Target, a YopX protein domain-containing protein from Flavobacteriales: MTAQIGEILLIDHQQYIIAEQPLHNYFKKLDHPPYFTPPSPTCWRGYYGKWELRDDELFLINFKGYLDDLNEVDLAYLFPGQEDVFAKWYSGIVKIPQGKLINFNQLTHTSIYEEDLMLCFENGKLIDYIVHSNCTNSEREVEI

Starting design, a 65-residue minibinder: SPNYIYFEYKGETVKAEFLMEEEFTFNGEEYYAYFVQDDDGEFYILIFDKNGELKMAEKIEDLFQ

Modelled complex:
Amino acid sequence: MTAQIGEILLIDHQQYIIAEQPLHNYFKKLDHPPYFTPPSPTCWRGYYGKWELRDDELFLINFKGYLDDLNEVDLAYLFPGQEDVFAKWYSGIVKIPQGKLINFNQLTHTSIYEEDLMLCFENGKLIDYIVHSNCTNSEREVEI
Amino acid sequence: SPNYIYFEYKGETVKAEFLMEEEFTFNGEEYYAYFVQDDDGEFYILIFDKNGELKMAEKIEDLFQ
Repeated sequence: MTAQIGEILLIDHQQYIIAEQPLHNYFKKLDHPPYFTPPSPTCWRGYYGKWELRDDELFLINFKGYLDDLNEVDLAYLFPGQEDVFAKWYSGIVKIPQGKLINFNQLTHTSIYEEDLMLCFENGKLIDYIVHSNCTNSEREVEI
Repeated sequence: SPNYIYFEYKGETVKAEFLMEEEFTFNGEEYYAYFVQDDDGEFYILIFDKNGELKMAEKIEDLFQ
């Protein structure tokens, strides 16, 4: 299994990468979801999204999808006539690694950073967030 | 792993920080995919072969062009 490149999330003008796929939840609700063709081994879903968190609301602000014969489509293909789309269909948790890289696990091909910011969405709205530290207790004292 | 990598993109030398590294096989050959971020905050995918030669570089924002 090849690692999948994530999607961009903007928060306060800063770019982050997320592993979650909020458009998957949207496609599951369609009677005839688009069929996307992978452009490379790093993008099996066949599309890339760009997102922005605005005033605690999640918006889809850009999209690139690859159809049959690798014909490329943009945001207007999914949402004709709209510029930015409020992700009202999305409920779930988005994880944002933060800080310095502290470990890379070659068996699972995963990177572990100092912290994970967990964003909790309900119907497109940020309702909570949690910061989880990944630093070992032996190197740093944990406050209660 | 090194914290920074330099590579050529559209005629310019880019300095970027490693964020993620992944190994994959395509048509029987081994490759490394690096996900990196430059000093301006732009993300890139870099594909290296097993000999460390850069085979592909893509700025993620340019996918939306």

The target site comprised its N-terminal stretch (M1 to I8), strand residues Q15 to I17, the P41/T42 loop, a strand surface around Y48, K50 and K64, and the region from L101 to Y113. Below, residues belong to the binder unless assigned to the target. All structures and outcomes were computed, and none was tested experimentally.

In our computational screen, F26->L/F43->A was predicted to weaken binding. Both substitutions removed aromatic rings, from strands 2 and 4. Neither this mutant nor the starting design could be placed reliably on the target, so contacts offered no explanation.

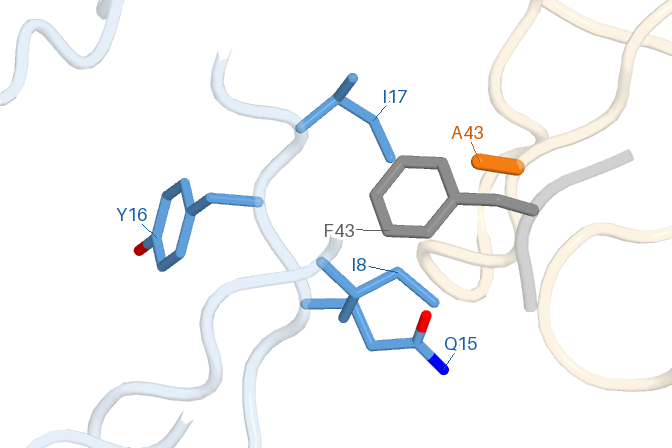
F43->A beside target I8, Q15, Y16 and I17, with the old side chain gray, the new one orange and target residues blue. The close-ups each come from a single predicted structure, whose polar contacts are dashed; a bond that most other predictions lack is treated as absent in the text.

For F26->Y/E61->R, predicted binding was lower. The mutant added a hydroxyl on strand 2 and reversed a charge on the helix, but still lacked a defined binding mode. The starting design remained the incumbent.

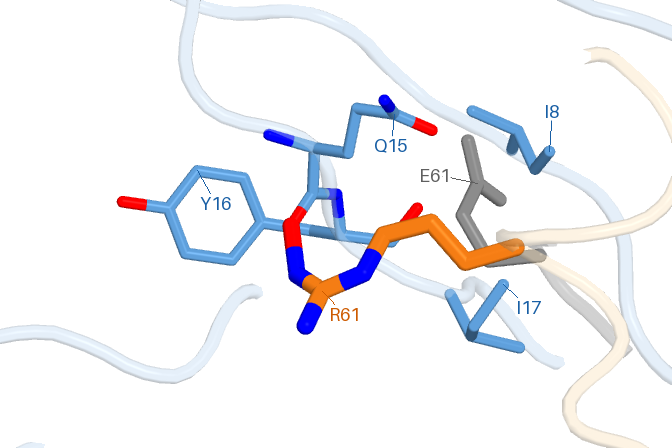
E61->R near target I8, Q15, Y16 and I17, with the old binder laid onto the new pose.

When it came to F35->N/E61->N, modelled binding got better, and this mutant became the incumbent. A defined pose emerged: on the helix, N61 hydrogen-bonded to target Q15 and K50, while N35 on strand 3 grazed target A3 to G6 and I17. A short, neutral amide plausibly suited the polar partners of position 61, though removing the ring at 35 may also have made room.

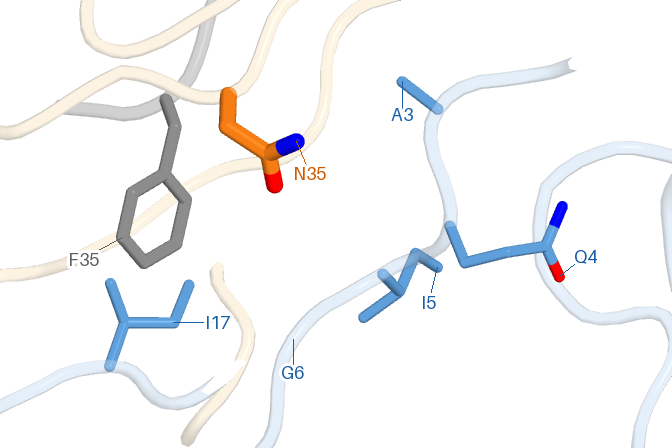
F35->N beside target A3, Q4, I5, G6 and I17.

Relative to the incumbent, computed affinity following F18->W/N61->T decreased sharply, and the pose became uncertain. F18 on strand 2 had rested against target F104 and H109, with a backbone hydrogen bond to target S111. Tryptophan may have been too bulky there, or threonine too short to keep the bonds of N61.

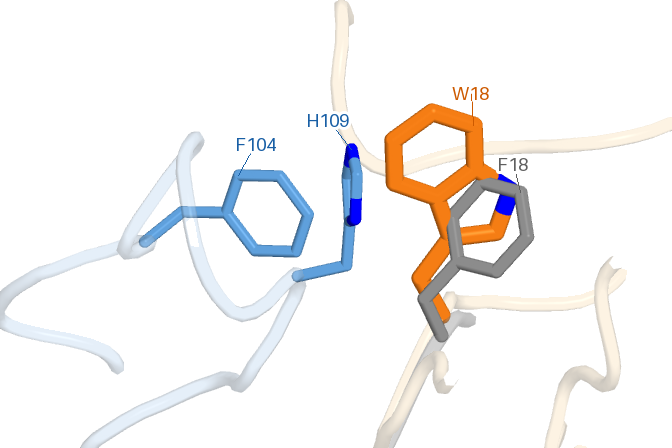
F18->W beside target F104 and H109.

Introducing E42->P/I45->Q decreased predicted affinity and left no reliable pose. On strand 4, E42 had only brushed target Q15, whereas I45 had packed against target I5 and T42. Proline could have distorted the strand, and glutamine put a polar group at a largely nonpolar contact.

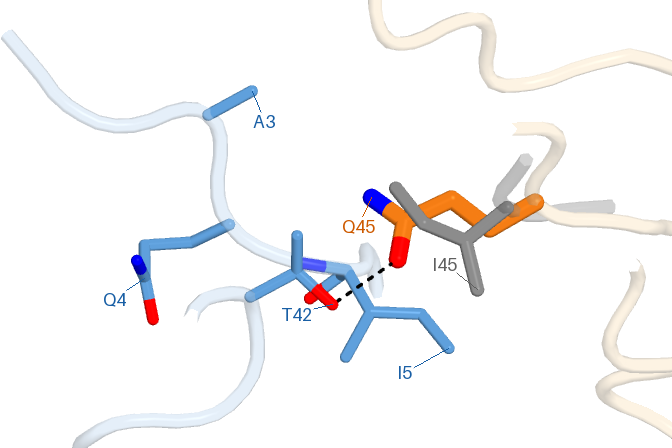
I45->Q beside target A3, Q4, I5 and T42.

Following G41->Q/F64->R, the binder was expected to bind far more weakly, with no settled placement. The G41 backbone had hydrogen-bonded to target Q15, and F64 on the helix had lain across target Y48 to K50 and N62 to K64. Arginine probably replaced that ring poorly, and position 41 may have lacked room for a side chain.

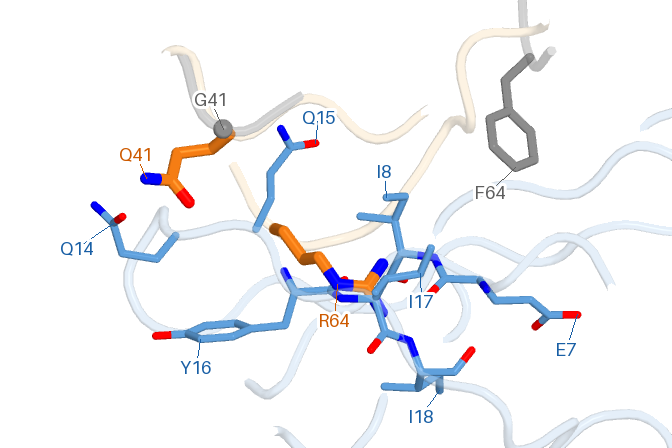
G41->Q/F64->R laid onto the earlier design's pose, with target E7, I8 and Q14 to I18.

In our screen, S1->M/M56->E was predicted to weaken binding, and the pose was lost. S1 had touched target Q106 and made a backbone hydrogen bond to it, while M56 on strand 5 had skimmed target T42. These modest contacts did not clearly explain the result.

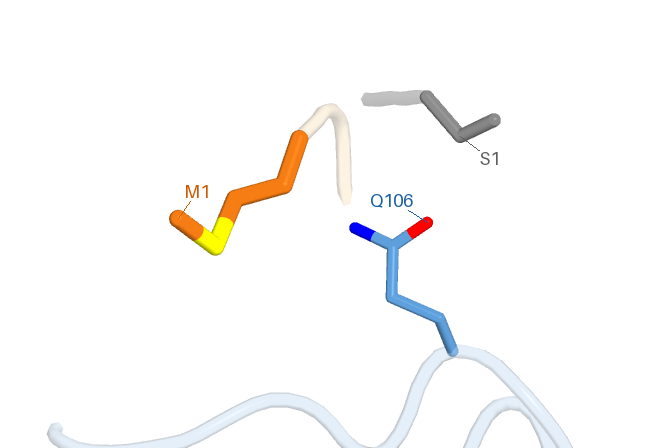
S1->M beside target Q106.

For N3->Y/F43->L, computed binding was lower, without a dependable pose. Loop residue N3 had leaned on target L101 and F104, and F43 had covered target I8 and Q15 to I17. Either the added bulk at 3 or the smaller side chain at 43 could have disturbed packing.

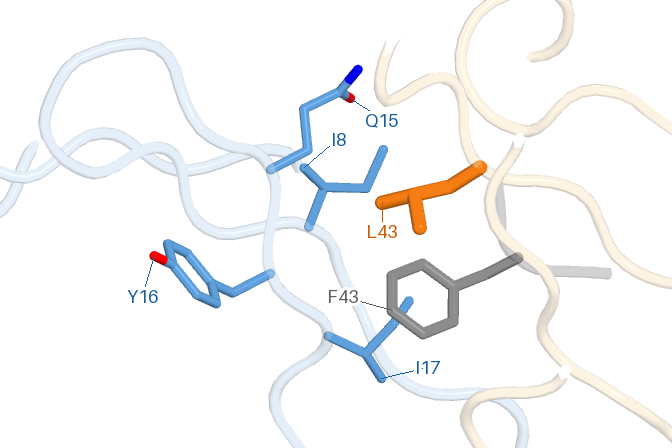
F43->L beside target I8, Q15, Y16 and I17.

When it came to E30->T/F43->L, predicted binding improved, giving a new incumbent. Leucine kept the ring's partners, and position 30 made no lasting contact before or after. Elsewhere, F24 gained packing against target T42, Q37 a hydrogen bond to the target Q15 backbone, and Q65 a backbone hydrogen bond to target K64, while L19 lost contact with target Y113. Leucine was thus tolerated at 43, casting suspicion on Y3 in the previous mutant.

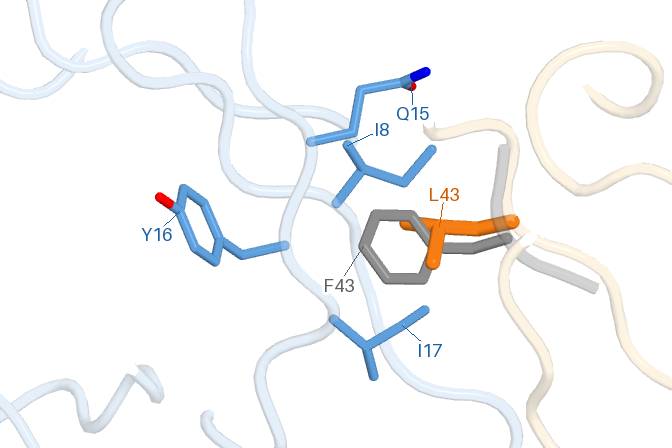
F43->L, here paired with E30->T, beside target I8, Q15, Y16 and I17.

Against this incumbent, modelled affinity following E42->K/I45->S fell steeply, and no clear pose remained. E42 had by now hydrogen-bonded to target Q15, which lysine may have disrupted. Serine, like glutamine earlier, removed hydrophobic surface facing target I5 and T42, although neither was tried alone.

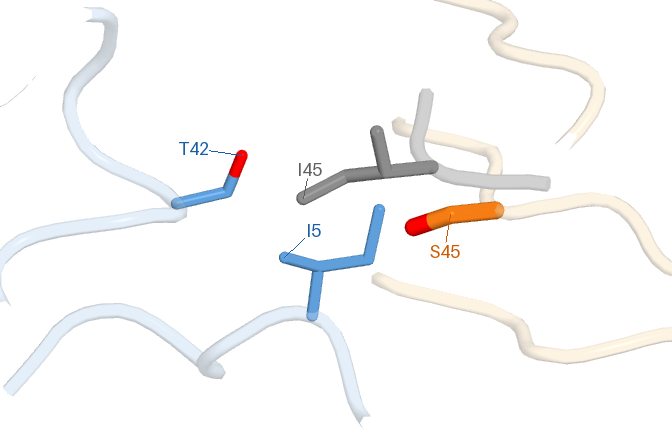
I45->S beside target I5 and T42.

Introducing F26->W/N61->Y greatly decreased predicted affinity and unsettled the pose. F26 had sat against target P41, and N61 had bonded to target Q15 and K50. Both replacements were larger and may have crowded those partners.

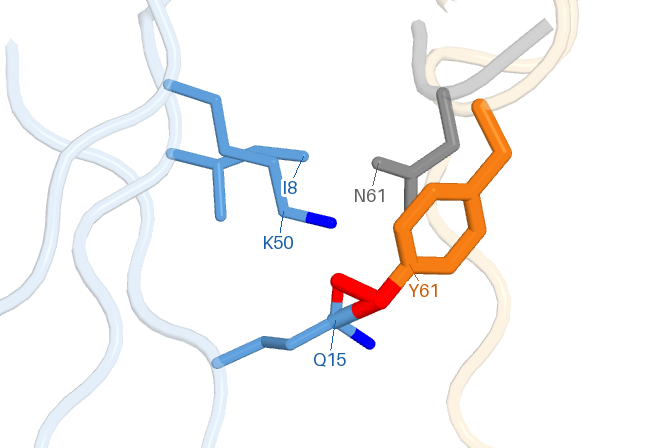
N61->Y beside target I8, Q15 and K50.

Following E21->D/G41->S, the binder was modelled as binding much more weakly, with no trustworthy placement. E21 had paired backbones with target T108, packed against target T108 and H109, and hydrogen-bonded to that histidine. Aspartate kept the charge but perhaps lacked the reach, and even serine may have been too large at 41.

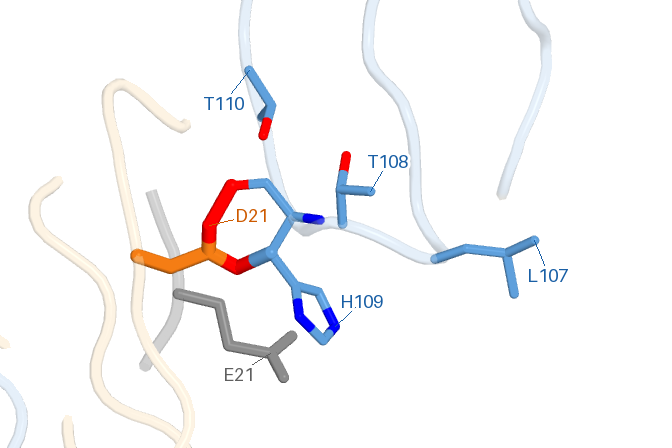
E21->D beside target L107, T108, H109 and T110.

In our screen, M20->T/Y34->S was predicted to strengthen binding, and both substitutions were kept. M20 had paired backbones with target H109, whereas T20 only grazed target H109 and T110. S34 gave up the tyrosine's packing against the same histidine. The contacts did not explain the gain, though threonine's preference for strands may have helped.

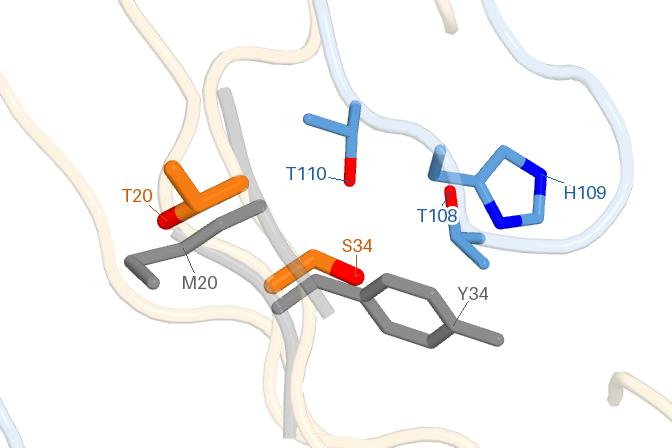
M20->T/Y34->S beside target T108, H109 and T110.

For F24->V/S34->Y, predicted binding was lower, so the incumbent stood. Valine kept target P41 but exchanged target T2 and T42 for Q4, and the restored tyrosine again met target H109. E17 gained a hydrogen bond to target S111, and L19 reached target I17. However, L19 lost its backbone pairing with target S111 and L43 left target Y16, suggesting an unfavorable shift.

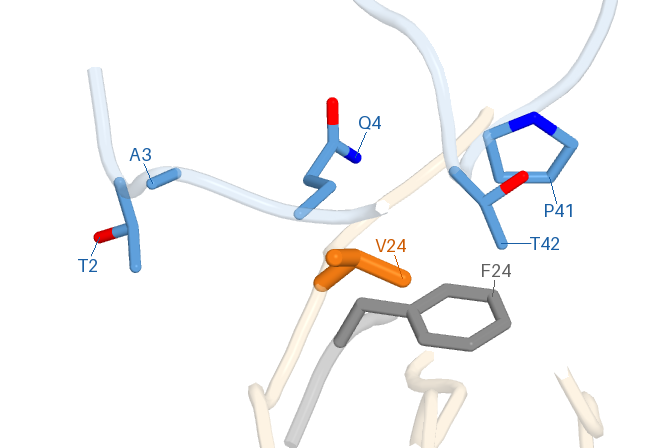
F24->V beside target T2, A3, Q4, P41 and T42.

When it came to L19->A/I60->M, computed binding got far worse. On the helix, methionine kept target I8 and added target E7 and I17. But A19 merely brushed target S111, where L19 had paired backbones, and E21 stopped packing against target T108. Loosening strand 2 probably outweighed the added contact.

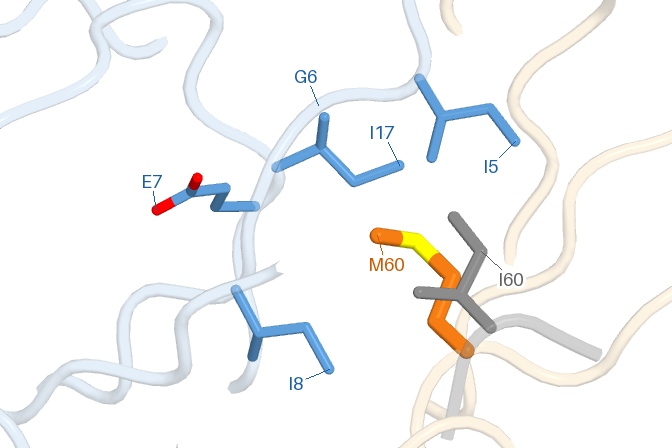
I60->M beside target I5, G6, E7, I8 and I17.

Relative to the incumbent, predicted affinity following F24->V/I60->L increased, and the mutant was kept. V24 packed against target A3 and T42, leaving target T2 and P41, while L60 reached target I17 as well as I8. Since V24 had also appeared in a losing mutant, leucine's fit on these isoleucines was a plausible, though unisolated, source of the gain.

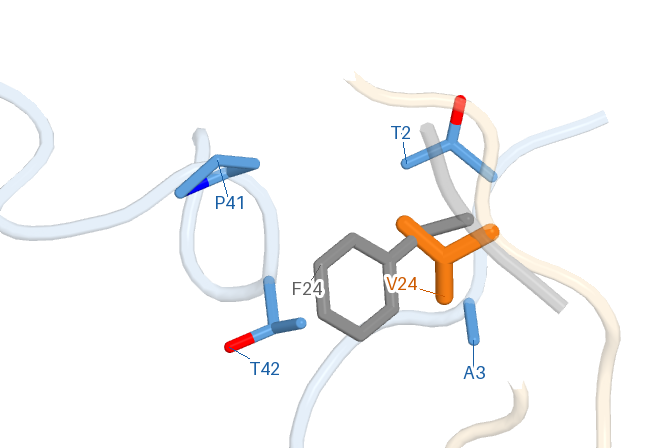
F24->V beside target T2, A3, P41 and T42.

That mutant was the best overall and was predicted to bind far better than the start. It carried M20->T/F24->V/E30->T/Y34->S/F35->N/F43->L/I60->L/E61->N.

Final design: SPNYIYFEYKGETVKAEFLTEEEVTFNGETYYASNVQDDDGELYILIFDKNGELKMAEKLNDLFQ

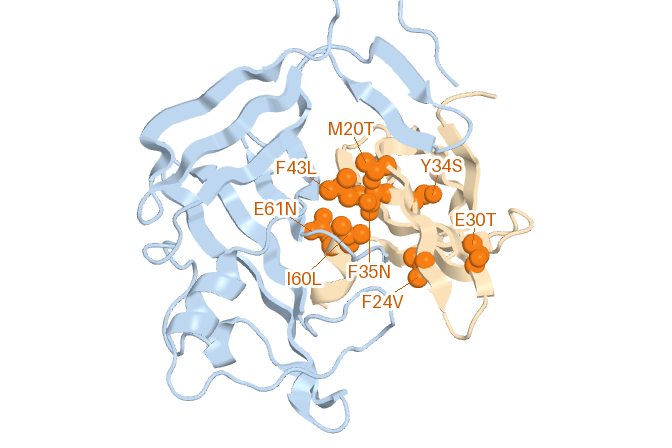
The final complex, with the target pale blue, the binder pale orange and side chains that differ from the start as orange spheres.

Overall, the predictions favored aliphatic side chains (L43, I45, L60) against target I5, I8 and I17. They favored keeping phenylalanine at 18 against target F104 and H109, at 26 against target P41, and at 64 across the surface around target Y48 and K64. The preferred polar residues were N61 for target Q15 and K50, E21 for target H109, and a compact N35 beside target I17. Backbone hydrogen bonds from L19 to target S111 and from G41 to target Q15 also supported the modelled interface.

Because substitutions came in pairs, individual warnings remained inferences. The predictions disfavored mutants with larger rings at 18 or 26, any side chain at 41, polar residues at 45, shortened side chains at 19 or 21, arginine at 64, or threonine or tyrosine in place of N61.